A minibinder for a cytochrome P460 domain-containing protein

An aspartate, lying on a helix between a phenylalanine and a nearby arginine, marked our site on this cytochrome P460 domain-containing protein from Allomeiothermus silvanus. The structures and binding changes we will discuss were all predicted by a computational model, and none was observed in an experiment.

The target: MFAQRRWILAGLSLLAPVLAQVVTKFPFGGDYRKELVQYATVERPDGKSRDIYISKAAVEAVRKGEPIPVGTVIAIDLHTASYSHGNYQKDAQGLWVRAQDDPYLHVLAKVPGEGSKAWVFGAFDPTTGQPEPGSSLPSDCFECHRSALATDMVHTFDQLVRFAHSGRVQRVYCNQPGRQLCGFVSIGDTP

The starting binder, of 88 residues: MSELEKLRKKVEKFLKELGKELKEKDEKAYQYIQMAYYTIKEVDDLTLEMYEIHLKRAIKFSKENNLEDYAKEAEKYLKEARKEFKKQ

The two are predicted to dock like this:
Amino acid sequence: MFAQRRWILAGLSLLAPVLAQVVTKFPFGGDYRKELVQYATVERPDGKSRDIYISKAAVEAVRKGEPIPVGTVIAIDLHTASYSHGNYQKDAQGLWVRAQDDPYLHVLAKVPGEGSKAWVFGAFDPTTGQPEPGSSLPSDCFECHRSALATDMVHTFDQLVRFAHSGRVQRVYCNQPGRQLCGFVSIGDTP
Amino acid sequence: MSELEKLRKKVEKFLKELGKELKEKDEKAYQYIQMAYYTIKEVDDLTLEMYEIHLKRAIKFSKENNLEDYAKEAEKYLKEARKEFKKQ
Repeated sequence: MFAQRRWILAGLSLLAPVLAQVVTKFPFGGDYRKELVQYATVERPDGKSRDIYISKAAVEAVRKGEPIPVGTVIAIDLHTASYSHGNYQKDAQGLWVRAQDDPYLHVLAKVPGEGSKAWVFGAFDPTTGQPEPGSSLPSDCFECHRSALATDMVHTFDQLVRFAHSGRVQRVYCNQPGRQLCGFVSIGDTP
Repeated sequence: MSELEKLRKKVEKFLKELGKELKEKDEKAYQYIQMAYYTIKEVDDLTLEMYEIHLKRAIKFSKENNLEDYAKEAEKYLKEARKEFKKQ
């Protein structure tokens, strides 16, 4: 019965790691900016600007002091600032003036599991809903979010908590984005 | 510094340390205590209700994990919060 034993072992080892890592389908039926709620804008010194949206149910859980629930979706619009005369341009509120380029969309979804296994990641064209080329996300995206394990893989958890209690979209500057925790500096809030 | 501001800083530090104790003992408790820590740290206008919710959870999870000194400290801060908010 050696063939049945090898078959069982091979089947078990091939399924688990692949299924836990990637959002492969655009998870929104309509305009995600209306299905979700914006809680933050993050500005970076390299002219990158990000709007961060989360499921409405997650905001309510945070207000109640409860963990982020399974089924929560986070959407991140990635924008690039207008550049002219050797400088990135800022608006009257101190935020980057965005180029007219279409944004990239990054998605995080909370699934049953613990720690980093409770989240899956995807990248999409927000206009077409198509996965971006190479959207079987490189381990780089997961490794950047690993630094947020203490806050359930959410880099802007401070901002989410402040938004949930104030109702004000948090506008922050991050001097060390991506692989390291940011020293966020408040730029201002929007009601 | 007001007595309420002093309490807030003590509770923040306490919740951070309790979270460290729970991290490898009780994942569910850890998640609740991390939420408590960030709420105390980040919310500008904390209410007695917020202290009640989070410190009662700190007491519960400390007792469930045999952290009796932490449970006693959480009980002390809960009594202190009730006292300070009554002055408001």

That aspartate was the target's D158, on a helix with F157, V161, R162 and H165. The site also took in V62, K64 and the loop from G65 to P67. The binder met it mainly with its second helix, helped by the following loop and the third helix. Each step made one or two replacements in the working design, the best binder up to that point.

1. In the Y32->S variant, predicted recognition of the target was far poorer than in the starting design. The binder's tyrosine had rested against the target's E66 and P67, and with serine the model could not place the binder reliably. Aromatic rings pack well on proline, and a serine probably left that surface uncovered.

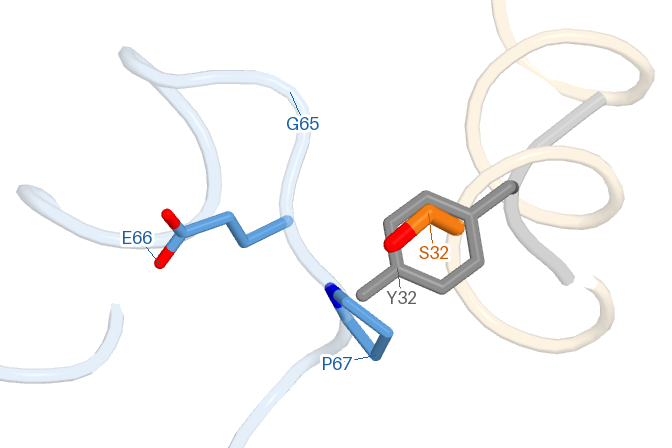
Y32->S beside the target's G65, E66 and P67, with the old side chain gray, the new one orange and target residues blue. In every panel, a dashed line is a polar contact in that particular model; the text follows the consensus of the predictions, so the two can differ.

2. The effect of V43->I on predicted binding was strongly detrimental. This valine, in the loop after the binder's second helix, had leaned on the target's H165. Isoleucine added only one carbon, yet no convincing complex emerged, suggesting little room to spare.

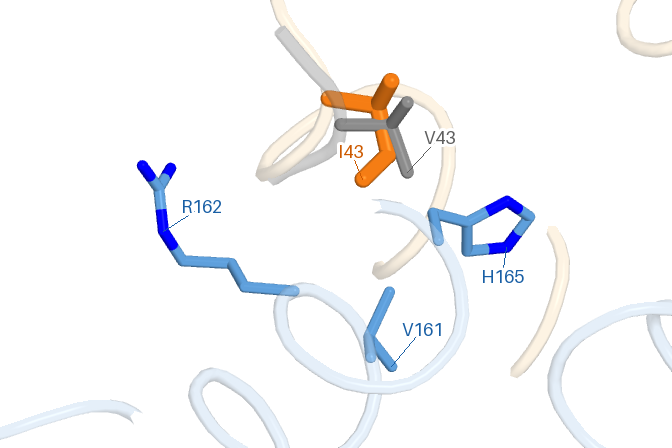
V43->I, laid onto the earlier design's pose, near the target's V161, R162 and H165.

3. Our model suggested that E17->K/I53->L enhanced recognition of the target. Position 17, on the binder's first helix, made no lasting target contact either way, and position 53, on the third, only grazed the target's K64. Elsewhere, the binder's Y32 lost touch with E66 and its M50 with H165, while its E27 approached the target's like-charged E114. These contacts did not explain the gain, and neither replacement could be credited alone. Both entered the working design.

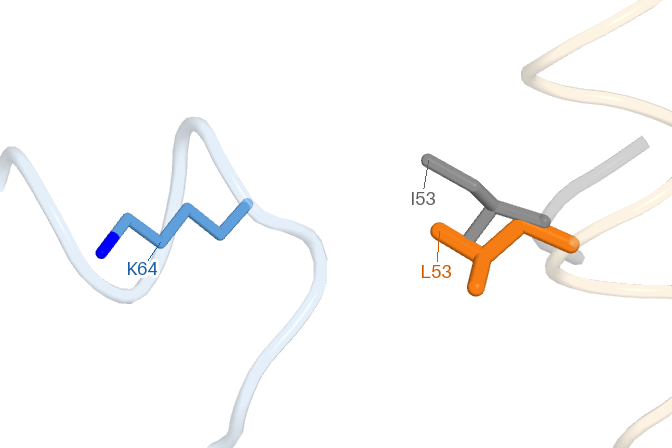
I53->L beside the target's K64.

4. With V43->Q, predicted recognition was far poorer than in the working design. The valine had packed against the target's H165, and the longer, polar glutamine gave no dependable arrangement. Taken with isoleucine, this pointed to a need for a compact, nonpolar side chain.

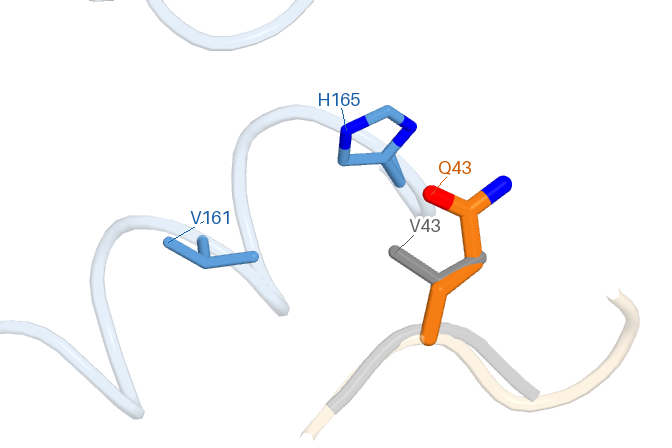
V43->Q, laid onto the earlier design's pose, near the target's V161 and H165.

5. The effect of Y32->K on computed binding was severely detrimental. The tyrosine had still been covering the target's P67, and with lysine the binder's placement became uncertain. A positive charge near the target's E66 apparently could not stand in for the flat ring that serine had also lacked.

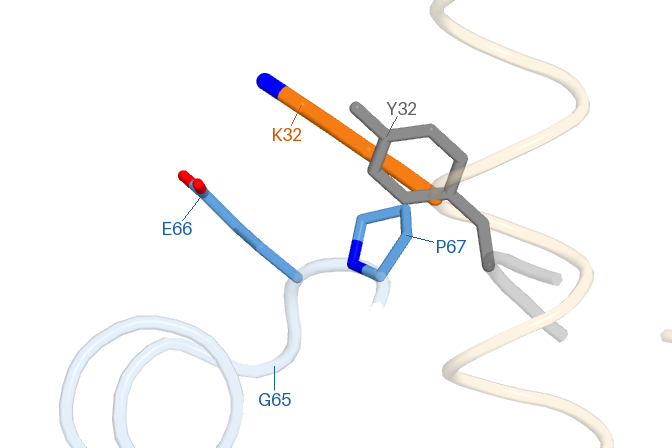
Y32->K beside the target's G65, E66 and P67.

6. Our model suggested that E27->R greatly hindered recognition. This glutamate, on the binder's second helix, had touched the target's E114, so reversing its charge might have relieved repulsion. Instead, no reliable complex was found. The old contacts offered no explanation, though the long arginine may have fitted poorly against that loop.

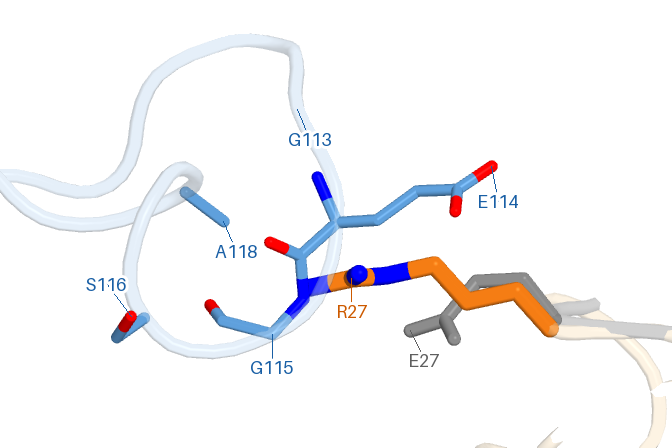
E27->R, laid onto the earlier design's pose, near the target's G113, E114, G115, S116 and A118.

7. In the H54->N variant, modelled recognition fell far below that of the working design. The histidine, on the binder's third helix, had lain against the target's G65, and asparagine left the docking unresolved. Glycine exposes its backbone, which a ring may have covered better than a small amide could.

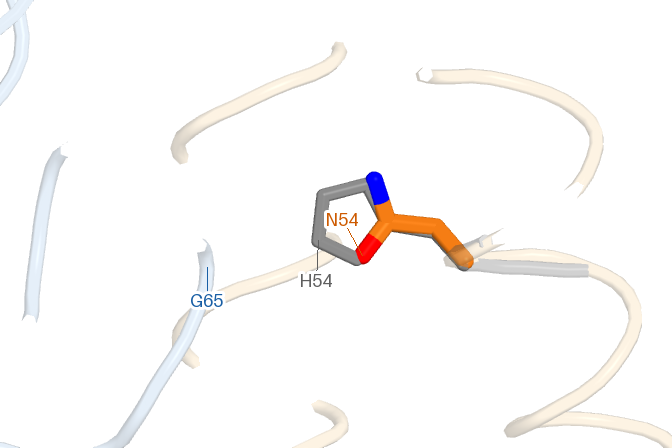
H54->N, laid onto the earlier design's pose, beside the target's G65.

8. The effect of M35->Y on predicted binding was highly unfavorable. From the middle of the binder's second helix, methionine had reached the target's V62, G65, E66 and F157. With tyrosine there was no trustworthy complex, probably because its rigid ring was too bulky for this enclosed spot.

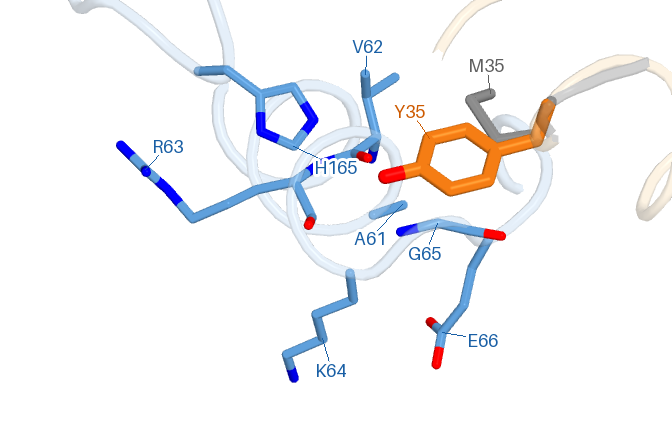
M35->Y, laid onto the earlier design's pose, near the target's residues A61 to E66 and H165.

9. Our model suggested that E42->D sharply hindered recognition. At the end of the binder's second helix, the glutamate had packed on the target's D158 and V161 and held R162 through a salt bridge and a backbone hydrogen bond. Aspartate kept the charge but gave no settled placement, hinting that length mattered too.

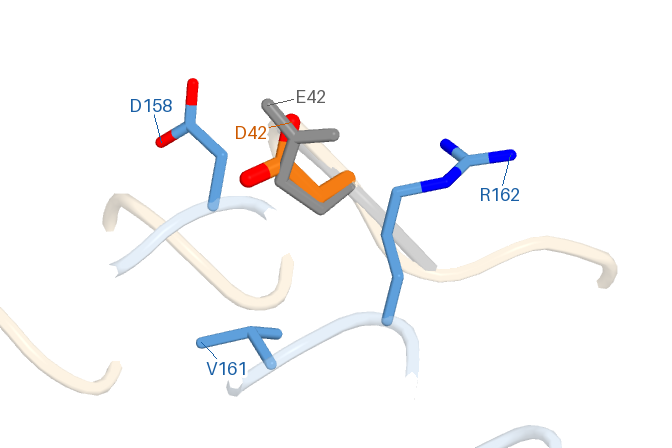
E42->D, laid onto the earlier design's pose, near the target's D158, V161 and R162.

10. In the Y38->R variant, predicted recognition was improved over the working design. Tyrosine, on the binder's second helix, had packed on the target's F157 and D158, whereas arginine formed a salt bridge with D158. The binder's Y32 also regained E66 and its R57 gained a hydrogen bond to the K64 backbone, although its E42 left V161. Pairing the aspartate with a positive charge was the likely benefit, and we carried R38 forward.

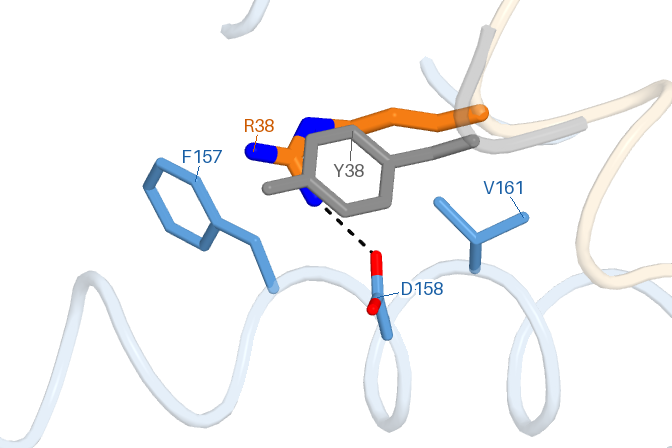
Y38->R beside the target's F157, D158 and V161.

11. The effect of E42->D on predicted binding, now with R38 present, was detrimental. Both acids packed on the target's D158 and R162, and the aspartate even formed a salt bridge with R162 that the glutamate here lacked. However, the binder's K41 now lay near that same positive residue. The shorter side chain may have drawn like charges together, and the working design kept its glutamate.

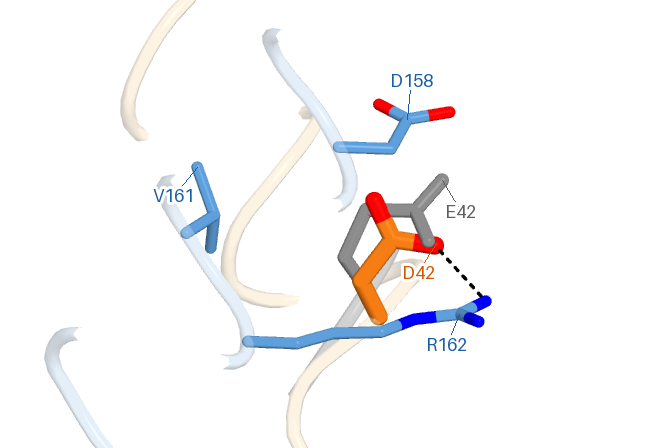
E42->D beside the target's D158, V161 and R162.

12. Our model suggested that R57->T greatly hindered recognition. From the binder's third helix, arginine had hydrogen-bonded to the backbone of the target's K64 and G65. Threonine was presumably too short to reach those carbonyls, and the model found no clear way to dock the variant.

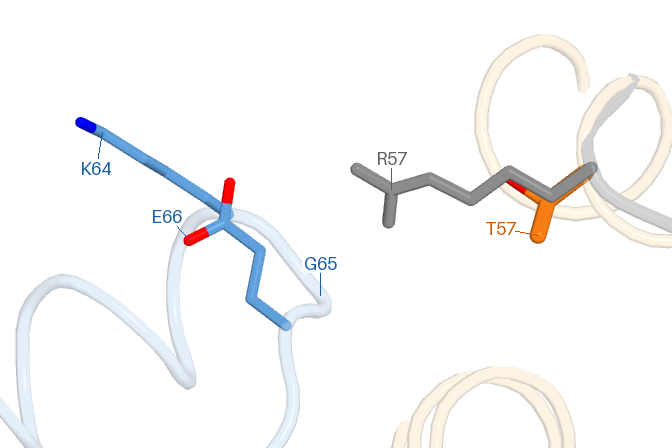
R57->T, laid onto the earlier design's pose, near the target's K64, G65 and E66.

13. In the E27->Y/M50->T variant, computed recognition was poorer than in the working design. Tyrosine removed the like-charge pairing with the target's E114, still packed on it, and hydrogen-bonded to the G115 backbone. On the binder's third helix, threonine lost the contact that methionine had been making with the target's H165. That loss could have outweighed the new bond, but the two replacements were not separated.

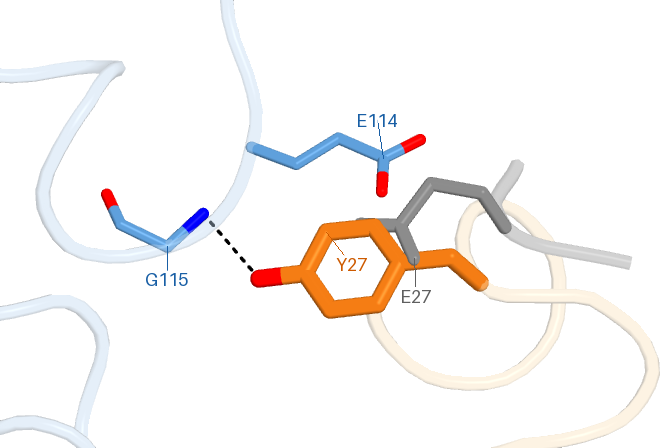
E27->Y beside the target's E114 and G115.

14. The effect of M35->V on predicted binding was favorable. Methionine had by now been touching the target's V62, G65 and E66; valine kept G65 and E66 and exchanged V62 for F157. Set beside the tyrosine result, this suggested that a small hydrophobic group let the helix sit more snugly. V35 joined the working design.

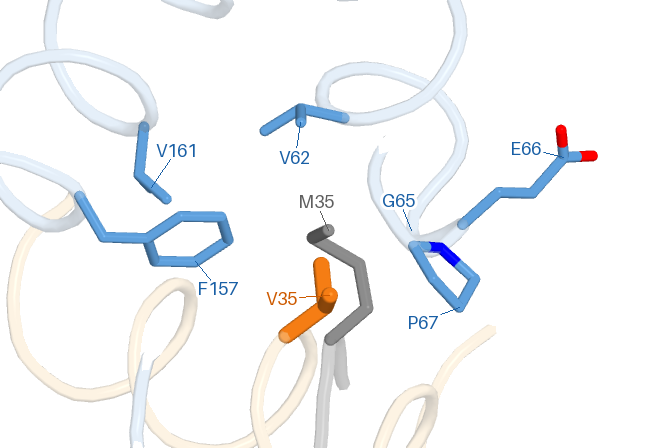
M35->V among the target's V62, G65, E66, P67, F157 and V161.

15. Our model suggested that E27->A left recognition essentially unchanged. The glutamate had pressed against the target's like-charged E114, which alanine scarcely brushed. Lost packing may have offset reduced repulsion, or neither mattered much. The working design kept E27.

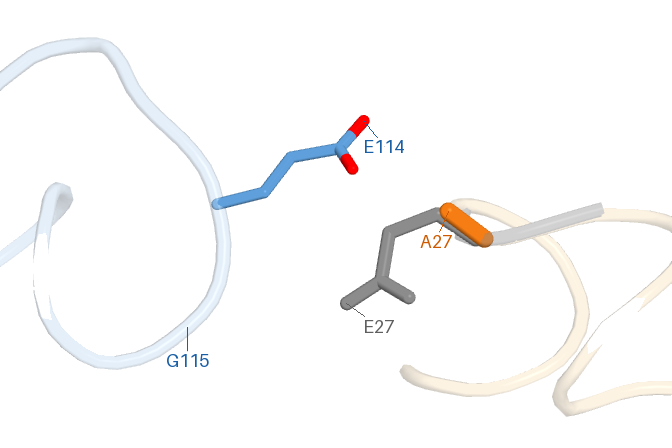
E27->A beside the target's E114 and G115.

The best design overall carried E17->K/M35->V/Y38->R/I53->L. It was predicted to bind far better than the starting design, with a confidently modelled interface.

Its sequence: MSELEKLRKKVEKFLKKLGKELKEKDEKAYQYIQVAYRTIKEVDDLTLEMYELHLKRAIKFSKENNLEDYAKEAEKYLKEARKEFKKQ

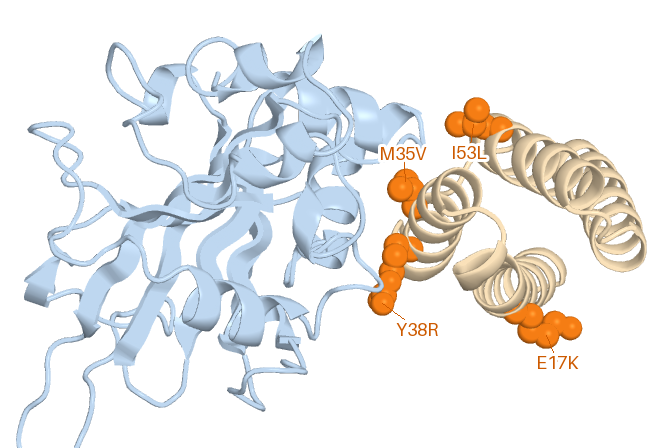
The whole final complex, with the target pale blue, the binder pale orange and side chains that differ from the start as orange spheres.

So what did this target want? Along its D158 helix, the predictions favored complementary charges: the binder's R38 and K41 paired with D158, and its E42 and D44 with R162, although K41 and D44 were never varied. Against H165 they favored a compact valine at binder position 43, with M50 alongside. Around the target's K64 to P67, they favored a tyrosine ring at position 32, a small hydrophobic residue at 35, histidine at 54 and an arginine at 57 long enough to reach the backbone.

The predictions argued against extra bulk at binder positions 35 and 43, against losing the rings at 32 and 54, and against shortening the side chains at 42 and 57. At position 27 they tolerated alanine but not arginine, so a charge reversal that looked sensible on paper was no guarantee of better predicted binding.